User: What chemical problem does this site pose for a binder?

Advisor: The target, a ribosomal protein of the L7Ae/L30e/S12e/Gadd45 family from Eubacteriales, presents hydrophobic side chains interspersed with charged and polar ones. A binder has to cover the greasy surface without stranding those groups away from water or a partner. All structures and binding changes discussed here are computed, not measured.

User: These are the sequences.

Target: MGFDAAVQEMTAPKSKAAGIILAADVSPKTEKEICFHAEKCGTPVVHGDFTMDDAKDAVGKRTGIFLVLDAGLYGSITKHISGSRD

Starting minibinder: SNSSLVQNQVIALAIALRQLIMNGRKGYSVEEMKEAIIDLLKEFRKIGGLSKEIKEATDEFLKRLESGEIKSKKEIKREAKRFLKRLKEILERQ

Here is the predicted structure of the unmutated complex.
Amino acid sequence: MGFDAAVQEMTAPKSKAAGIILAADVSPKTEKEICFHAEKCGTPVVHGDFTMDDAKDAVGKRTGIFLVLDAGLYGSITKHISGSRD
Amino acid sequence: SNSSLVQNQVIALAIALRQLIMNGRKGYSVEEMKEAIIDLLKEFRKIGGLSKEIKEATDEFLKRLESGEIKSKKEIKREAKRFLKRLKEILERQ
């Protein structure tokens, strides 16, 4: 999902944004601006351990911003793709 | 649109599953890996707007995982890769 689309959806009236996952190799500018908007909206952000090329390999689409709209799905994804939280 | 938002969540699920099986959580038993995948798929299955094909693929994979017939991490990874390939094919047709 593109930067503008993610920001538009997070900031929409009655947004159902549950959280964001960022690919490890998004640009520092993209990371900073997404985190700024997410913090303002109260939307959590997790940095994944995967690249945009990993996303392309998995589903044929090179992208680095993943806005999840379901809290249960977001929790499950972050629970299982995070490294050790020890 | 709604379809691009649903598709993004399908992609997020696929990446999560890929990372779980490819980069592996060291220390997971066979049962722990099955439980992690089942948890992920059950939460995914509940989201709105999934196509019939995606729902069916998800249900078939869940059924195999819950059957008790998968005994190794190699088998889990093989089944997960089959599912991911099916998701990719479905997404490419839409």
């Amino acid at each position: 999902m593109g930067f503008d689309a993610a920001v538009q959806e997070m900031t929409a009236p009655k947004s159902k944004a549950a959280g964001i996952i960022l690919a490890a190799d998004v640009s520092p500018k993209t990371e900073k601006e997404i985190c700024f908007h997410a913090e303002k909206c109260g939307t959590p952000v997790v940095h994944g351990d995967f690249t945009m090329d990993d996303a392309k390999d998995a589903v044929g689409k090179r992208t680095g911003i993943f806005l999840v709209l379901d809290a249960g799905l977001y929790g499950s994804i972050t629970k299982h793709i995070s490294g050790s939280r020890d | 649109s709604n379809s691009s938002l649903v598709q993004n969540q399908v992609i997020a699920l696929a990446i999560a599953l890929r990372q779980l099986i490819m980069n592996g959580r060291k220390g997971y038993s066979v049962e722990e890996m099955k439980e992690a995948i089942i948890d992920l798929l059950k939460e995914f299955r509940k989201i709105g707007g999934l196509s019939k094909e995606i729902k069916e693929a998800t249900d078939e994979f869940l059924k195999r995982l819950e059957s008790g017939e998968i005994k190794s991490k190699k088998e889990i990874k093989r089944e997960a890769k089959r599912f991911l390939k099916r998701l990719k094919e479905i997404l490419e047709r839409q």

Each candidate is compared with the parent, the best design so far. What does L5→V do? In the binder's first helix, L5 touches target E9 and L69.

Advisor: The predicted effect is negative. Valine keeps L69 but loses E9, probably because it is too short.

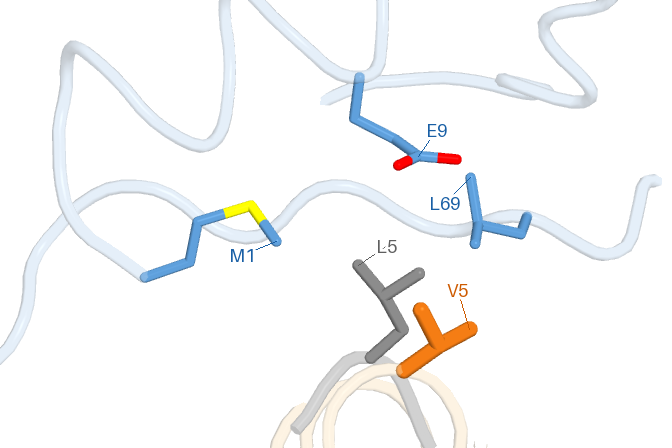
L5→V near target M1, E9 and L69, with the old side chain gray, the new one orange and target residues blue. Only one of the repeated predictions is pictured each time, with dashes for its possible hydrogen bonds; only those that persist from model to model count as bonds in the text.

User: What about D39→P, L40→F, E43→K and I47→V? In helix 2, D39 hydrogen-bonds to target S76 and H80, L40 touches S76 and I77, and E43 meets G72 and S76 near the like-charged D70. Loop residue I47 touches target D70 and L73.

Advisor: The predicted effect is strongly negative, and no reliable bound arrangement emerges. Proline may disrupt the helix, but no substitution can be blamed individually.

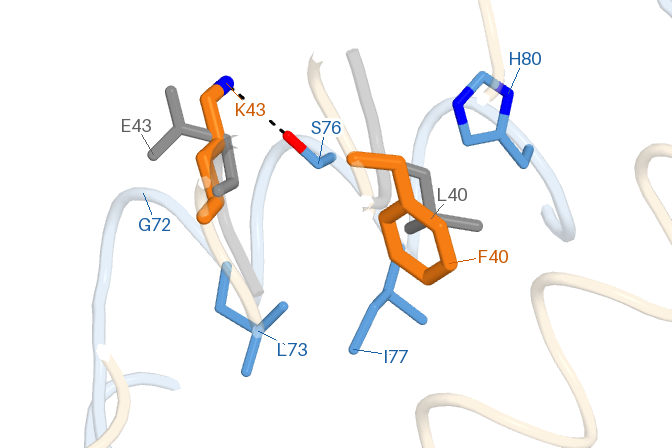
L40→F and E43→K with target G72, L73, S76, I77 and H80.

User: And A14→V with F44→L? A14 grazes target V59, while F44 rests against target L73.

Advisor: The predicted effect is neutral, so the parent stays. V14 settles against target A58 and V59, while L44 only brushes L73. The gain and loss may cancel.

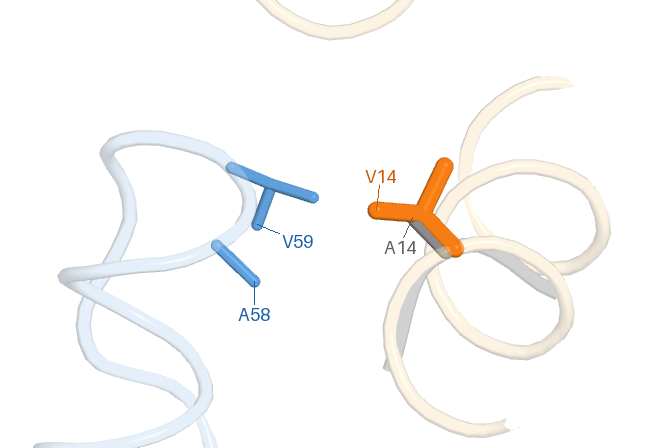
A14→V beside target A58 and V59.

User: Consider I15→W, R18→K, R25→L and K88→W. I15 touches target F50, A55 and F66, and R18 touches A58 and forms a salt bridge with D54. Loop residue R25 lies near target R85, and K88, in helix 4, meets V59.

Advisor: Here the predicted effect is very negative. W15 adds target I21, I77 and I81 but leaves A55, and K18 trades D54 for the D57 backbone. L25 has no lasting partner, and W88 hardly reaches V59. Tryptophan's bulk may shift the helix, with the lost salt bridge adding to the cost.

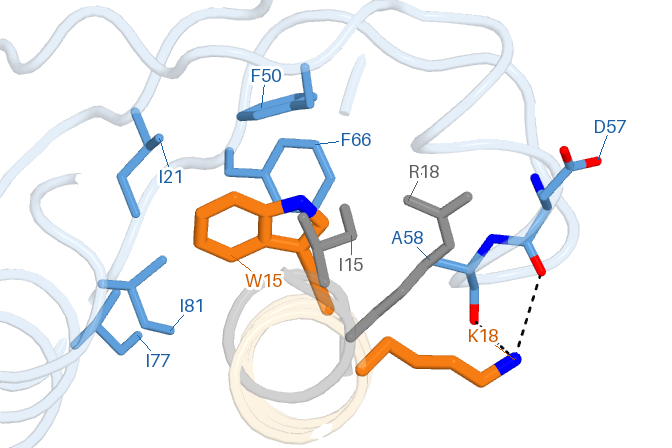
I15→W and R18→K among target I21, F50, D57, A58, F66, I77 and I81.

User: How do N8→I and A12→V fare? Both original residues touch target F66, and N8 hydrogen-bonds to the target's L67 backbone.

Advisor: Their predicted effect is negative. I8 touches target M1 and cannot make that hydrogen bond, while V12 meets F66 and V68. Binder F44 and I47 both lose target L73, suggesting that the added bulk displaces the binder.

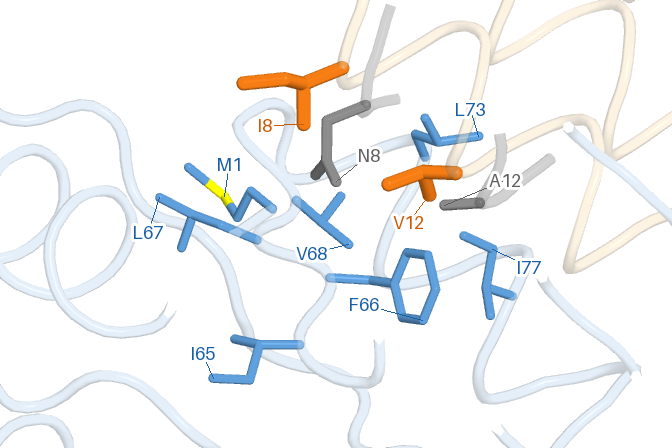
A12→V and N8→I near target M1, F66, L67 and V68.

User: What of Q19→L and E43→L? Q19 hydrogen-bonds to target D49 and touches F50; E43 lies against target G72 and S76, near D70.

Advisor: The pair has a large negative predicted effect. L19 touches target F50 and I81, and L43 touches G72 and L73. The D49 hydrogen bond disappears, as does binder R18's salt bridge. Those polar losses may outweigh relief of the repulsion near D70.

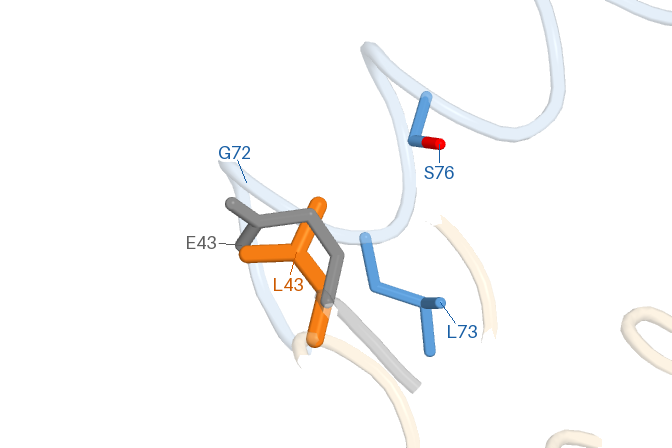
E43→L beside target G72, L73 and S76.

User: Suppose R18→I and Q19→I replace the residues paired with target D54 and D49?

Advisor: The predicted effect comes out negative. I18 retains only target A58, and I19 touches F50 and I81. Neither side chain can hydrogen-bond, which probably suits this acidic edge poorly.

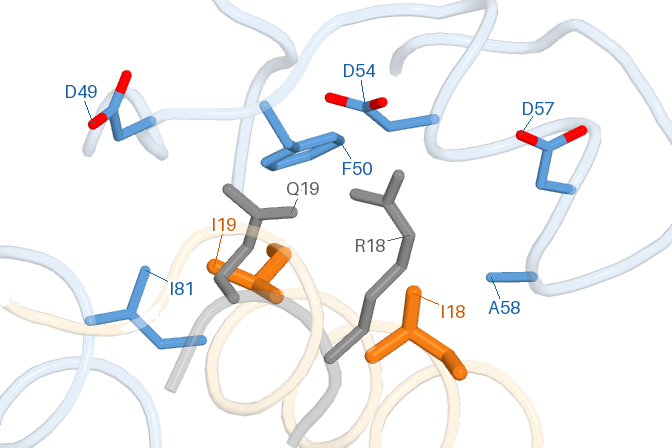
Q19→I and R18→I near target D49, F50, D54, A58 and I81.

User: Next come A12→N, A36→K, L40→F and L91→F. The original residues touch target F66, H80, the S76–I77 pair and V59, respectively.

Advisor: The predicted effect is sharply negative, with no dependable placement on the target. Every substitution adds bulk, so crowding is plausible. Both candidates carrying F40 lack a reliable fit, but neither isolates it.

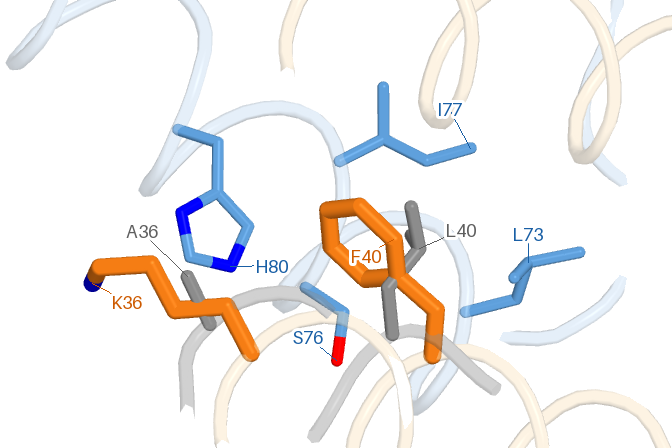
L40→F and A36→K with target L73, S76, I77 and H80.

User: What about D39→E and L40→I? D39 hydrogen-bonds to target S76 and H80, while L40 touches S76 and I77 and has a backbone hydrogen bond with S76.

Advisor: The predicted effect is positive, and this candidate becomes the parent. E39 keeps the H80 hydrogen bond and gains a salt bridge with target K79, while I40 touches S76, I77 and H80. Glutamate's extra reach and isoleucine's shape may both contribute.

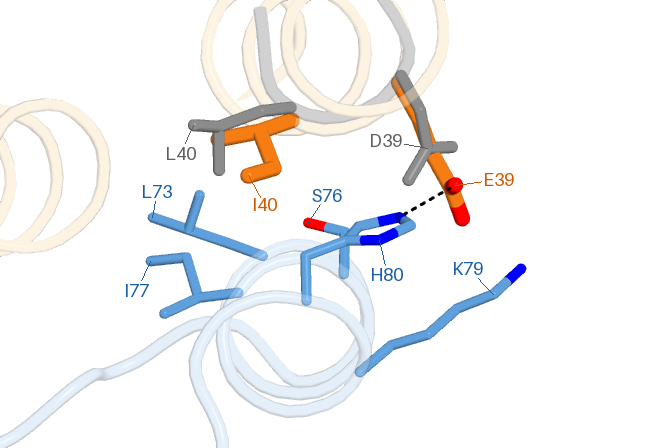
L40→I and D39→E beside target S76, I77, K79 and H80.

User: And R25→M with K88→R? In this parent, R25 forms a salt bridge with target D49, and K88 touches target V59.

Advisor: Together they have a negative predicted effect. R88 adds target A58 and a hydrogen bond to the D57 backbone, but M25 finds no stable contact. Losing the salt bridge probably costs more than R88 returns.

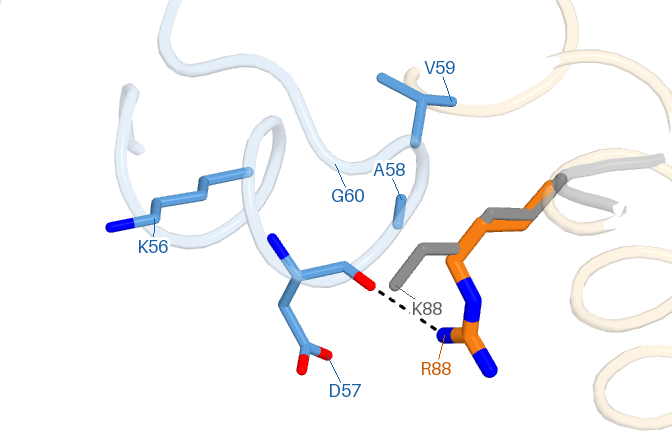
K88→R near target D57, A58 and V59.

User: What happens with L5→N and R25→H? L5 touches target E9 and L69, and R25 pairs with target D49.

Advisor: The predicted effect is negative. N5, like valine, keeps L69 but misses E9. H25 hydrogen-bonds to D49, but histidine is mostly uncharged and probably a weaker partner than arginine.

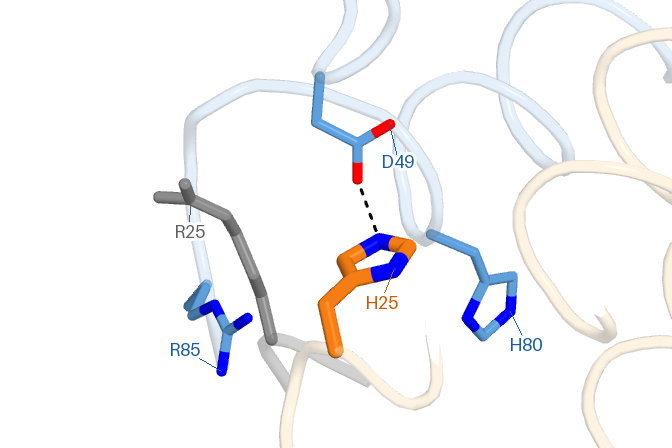
R25→H with target D49, H80 and R85.

User: How about N8→F alone? N8 now touches target M1.

Advisor: Its predicted effect is negative. The ring also reaches only M1, while binder Q19 loses target G48 and I81, and binder K88 loses V59. It seems to disturb the fit without finding new surface.

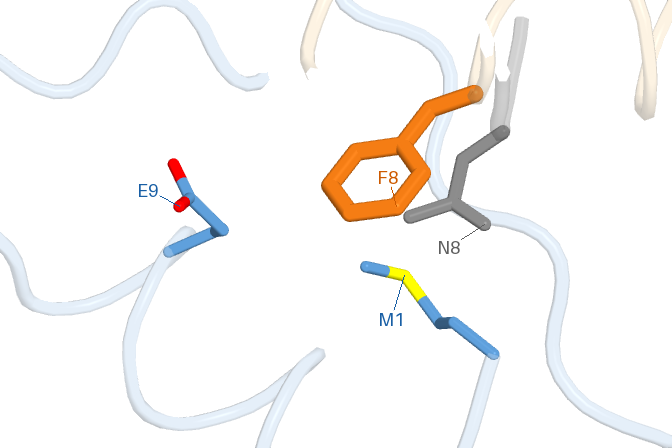
N8→F near target M1 and E9.

User: And A16→M with I47→Y? A16 touches target I77, and I47 touches target D70.

Advisor: A strongly negative effect is predicted. M16 still meets I77, Y47 has no persistent partner, and binder N8 and Q9 lose contacts. Methionine may be too large for alanine's space, though tyrosine could share the blame.

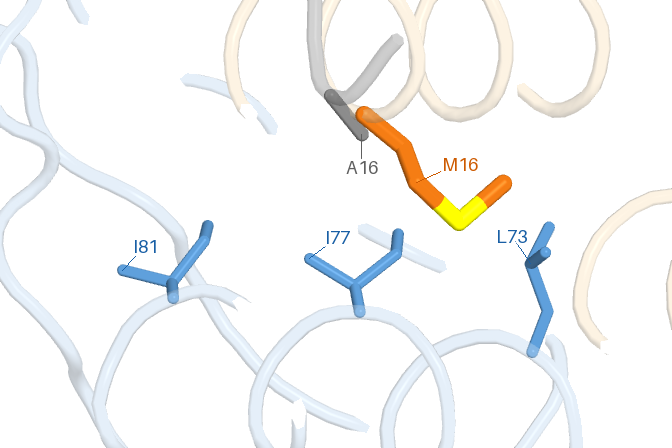
A16→M near target L73, I77 and I81.

User: Take L5→Q, N8→F, Q9→L and R18→Y. L5 touches target E9 and L69, N8 touches M1, and binder Q9 hydrogen-bonds to the L67 and L69 backbone. R18 forms salt bridges with target D54 and D57.

Advisor: The predicted effect is positive, making this the new parent. Q5 hydrogen-bonds to target E9, and both it and L9 touch L69. F8 now spreads across target M1, A5, E9, L67 and L69. Y18 lies along target D54, D57 and A58, hydrogen-bonding to D57. Since F8 alone is unfavorable, its neighbors may let the ring settle, although no single substitution can take the credit.

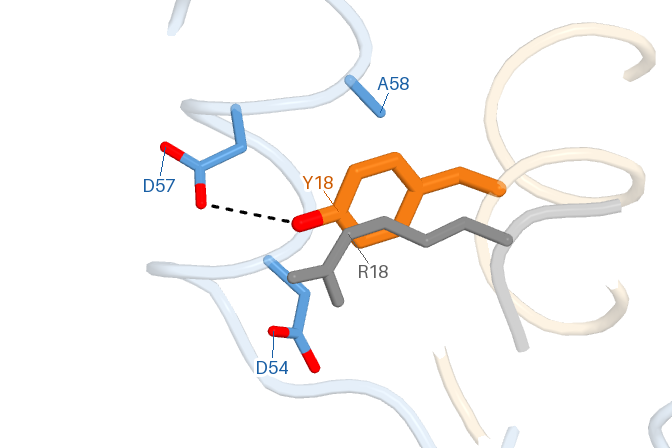
R18→Y against target D54, D57 and A58.

User: What do A36→S and I40→P do? A36 touches target H80, and I40 touches S76, I77 and H80.

Advisor: Their predicted effect is heavily negative. S36 keeps H80, but P40 retains only S76. Proline lacks the backbone NH that a helix uses, so distortion is a likely cause.

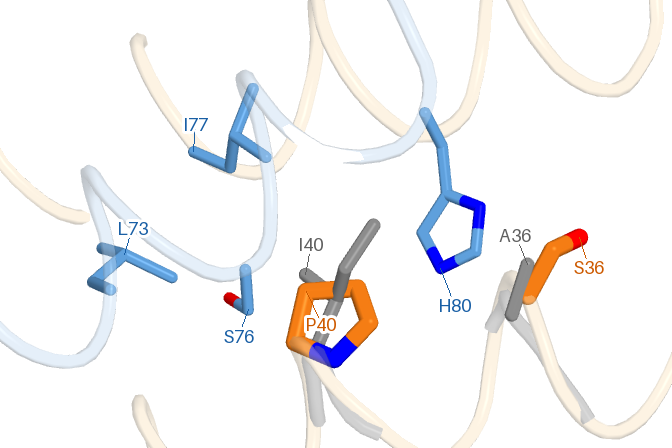
I40→P and A36→S beside target S76, I77 and H80.

User: And I11→N? I11 touches target M1, V59 and F66.

Advisor: The predicted effect is positive, so N11 is carried forward. It keeps V59 and F66 and releases M1, while binder F8 gains target A6. It may leave the ring more room, but the contacts do not clearly explain the gain.

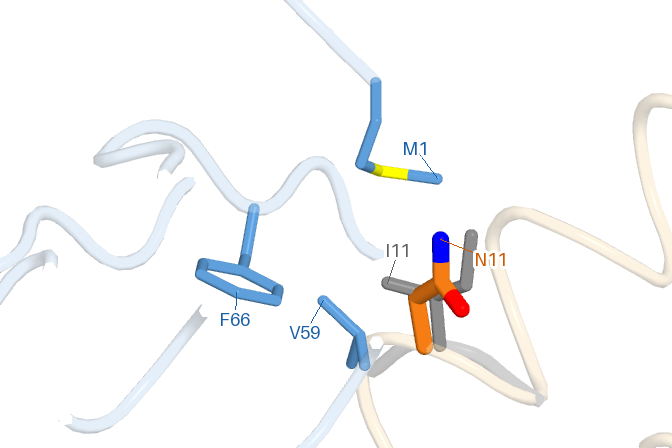
I11→N near target M1, V59 and F66.

User: What about F8→Y and I40→D? F8 covers target M1, A5, A6, E9, L67 and L69, while I40 touches S76, I77 and H80.

Advisor: The predicted effect is essentially nil, and the parent stays. Y8 loses target A5 and A6. D40 loses H80 but keeps I77 and hydrogen-bonds to S76, which may compensate.

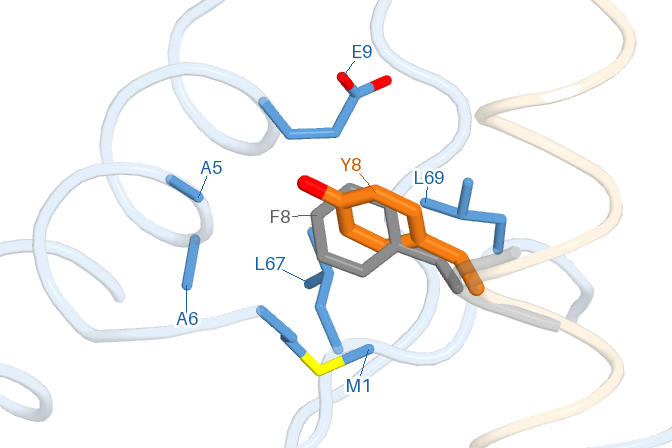
F8→Y among target M1, A5, A6, E9, L67 and L69.

User: Which design is best overall?

Advisor: It is the one carrying L5→Q, N8→F, Q9→L, I11→N, R18→Y, D39→E and L40→I. Its modelled interface is confident, and its predicted binding is far better than the starting design's.

Final sequence: SNSSQVQFLVNALAIALYQLIMNGRKGYSVEEMKEAIIEILKEFRKIGGLSKEIKEATDEFLKRLESGEIKSKKEIKREAKRFLKRLKEILERQ

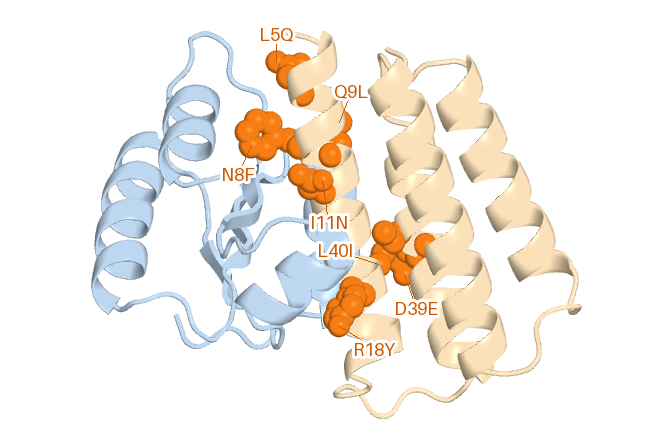
The final complex, with the target pale blue, the binder pale orange and side chains that differ from the start as orange spheres.

User: So what does this target want from a binder?

Advisor: Along the binder's first helix, the predictions favor an aromatic ring at position 8 together with Q5 and L9, covering the target's N-terminal region and L69. They prefer asparagine to isoleucine at 11 and retain small residues at 12 and 16, with I15 against target F50, A55 and F66. At the acidic edge, they favor hydrogen-bonding side chains: Y18 for target D57 and Q19 for D49.

On helix 2, they favor glutamate at 39, reaching target K79 and H80, and a modest side chain at 40, where isoleucine serves and aspartate appears tolerable. They argue against prolines in that helix, shortening position 5, and purely hydrophobic replacements at 18, 19 or 25. Bulk at 12, 15, 16 or 40 also looks risky, though most of these warnings come from combined substitutions.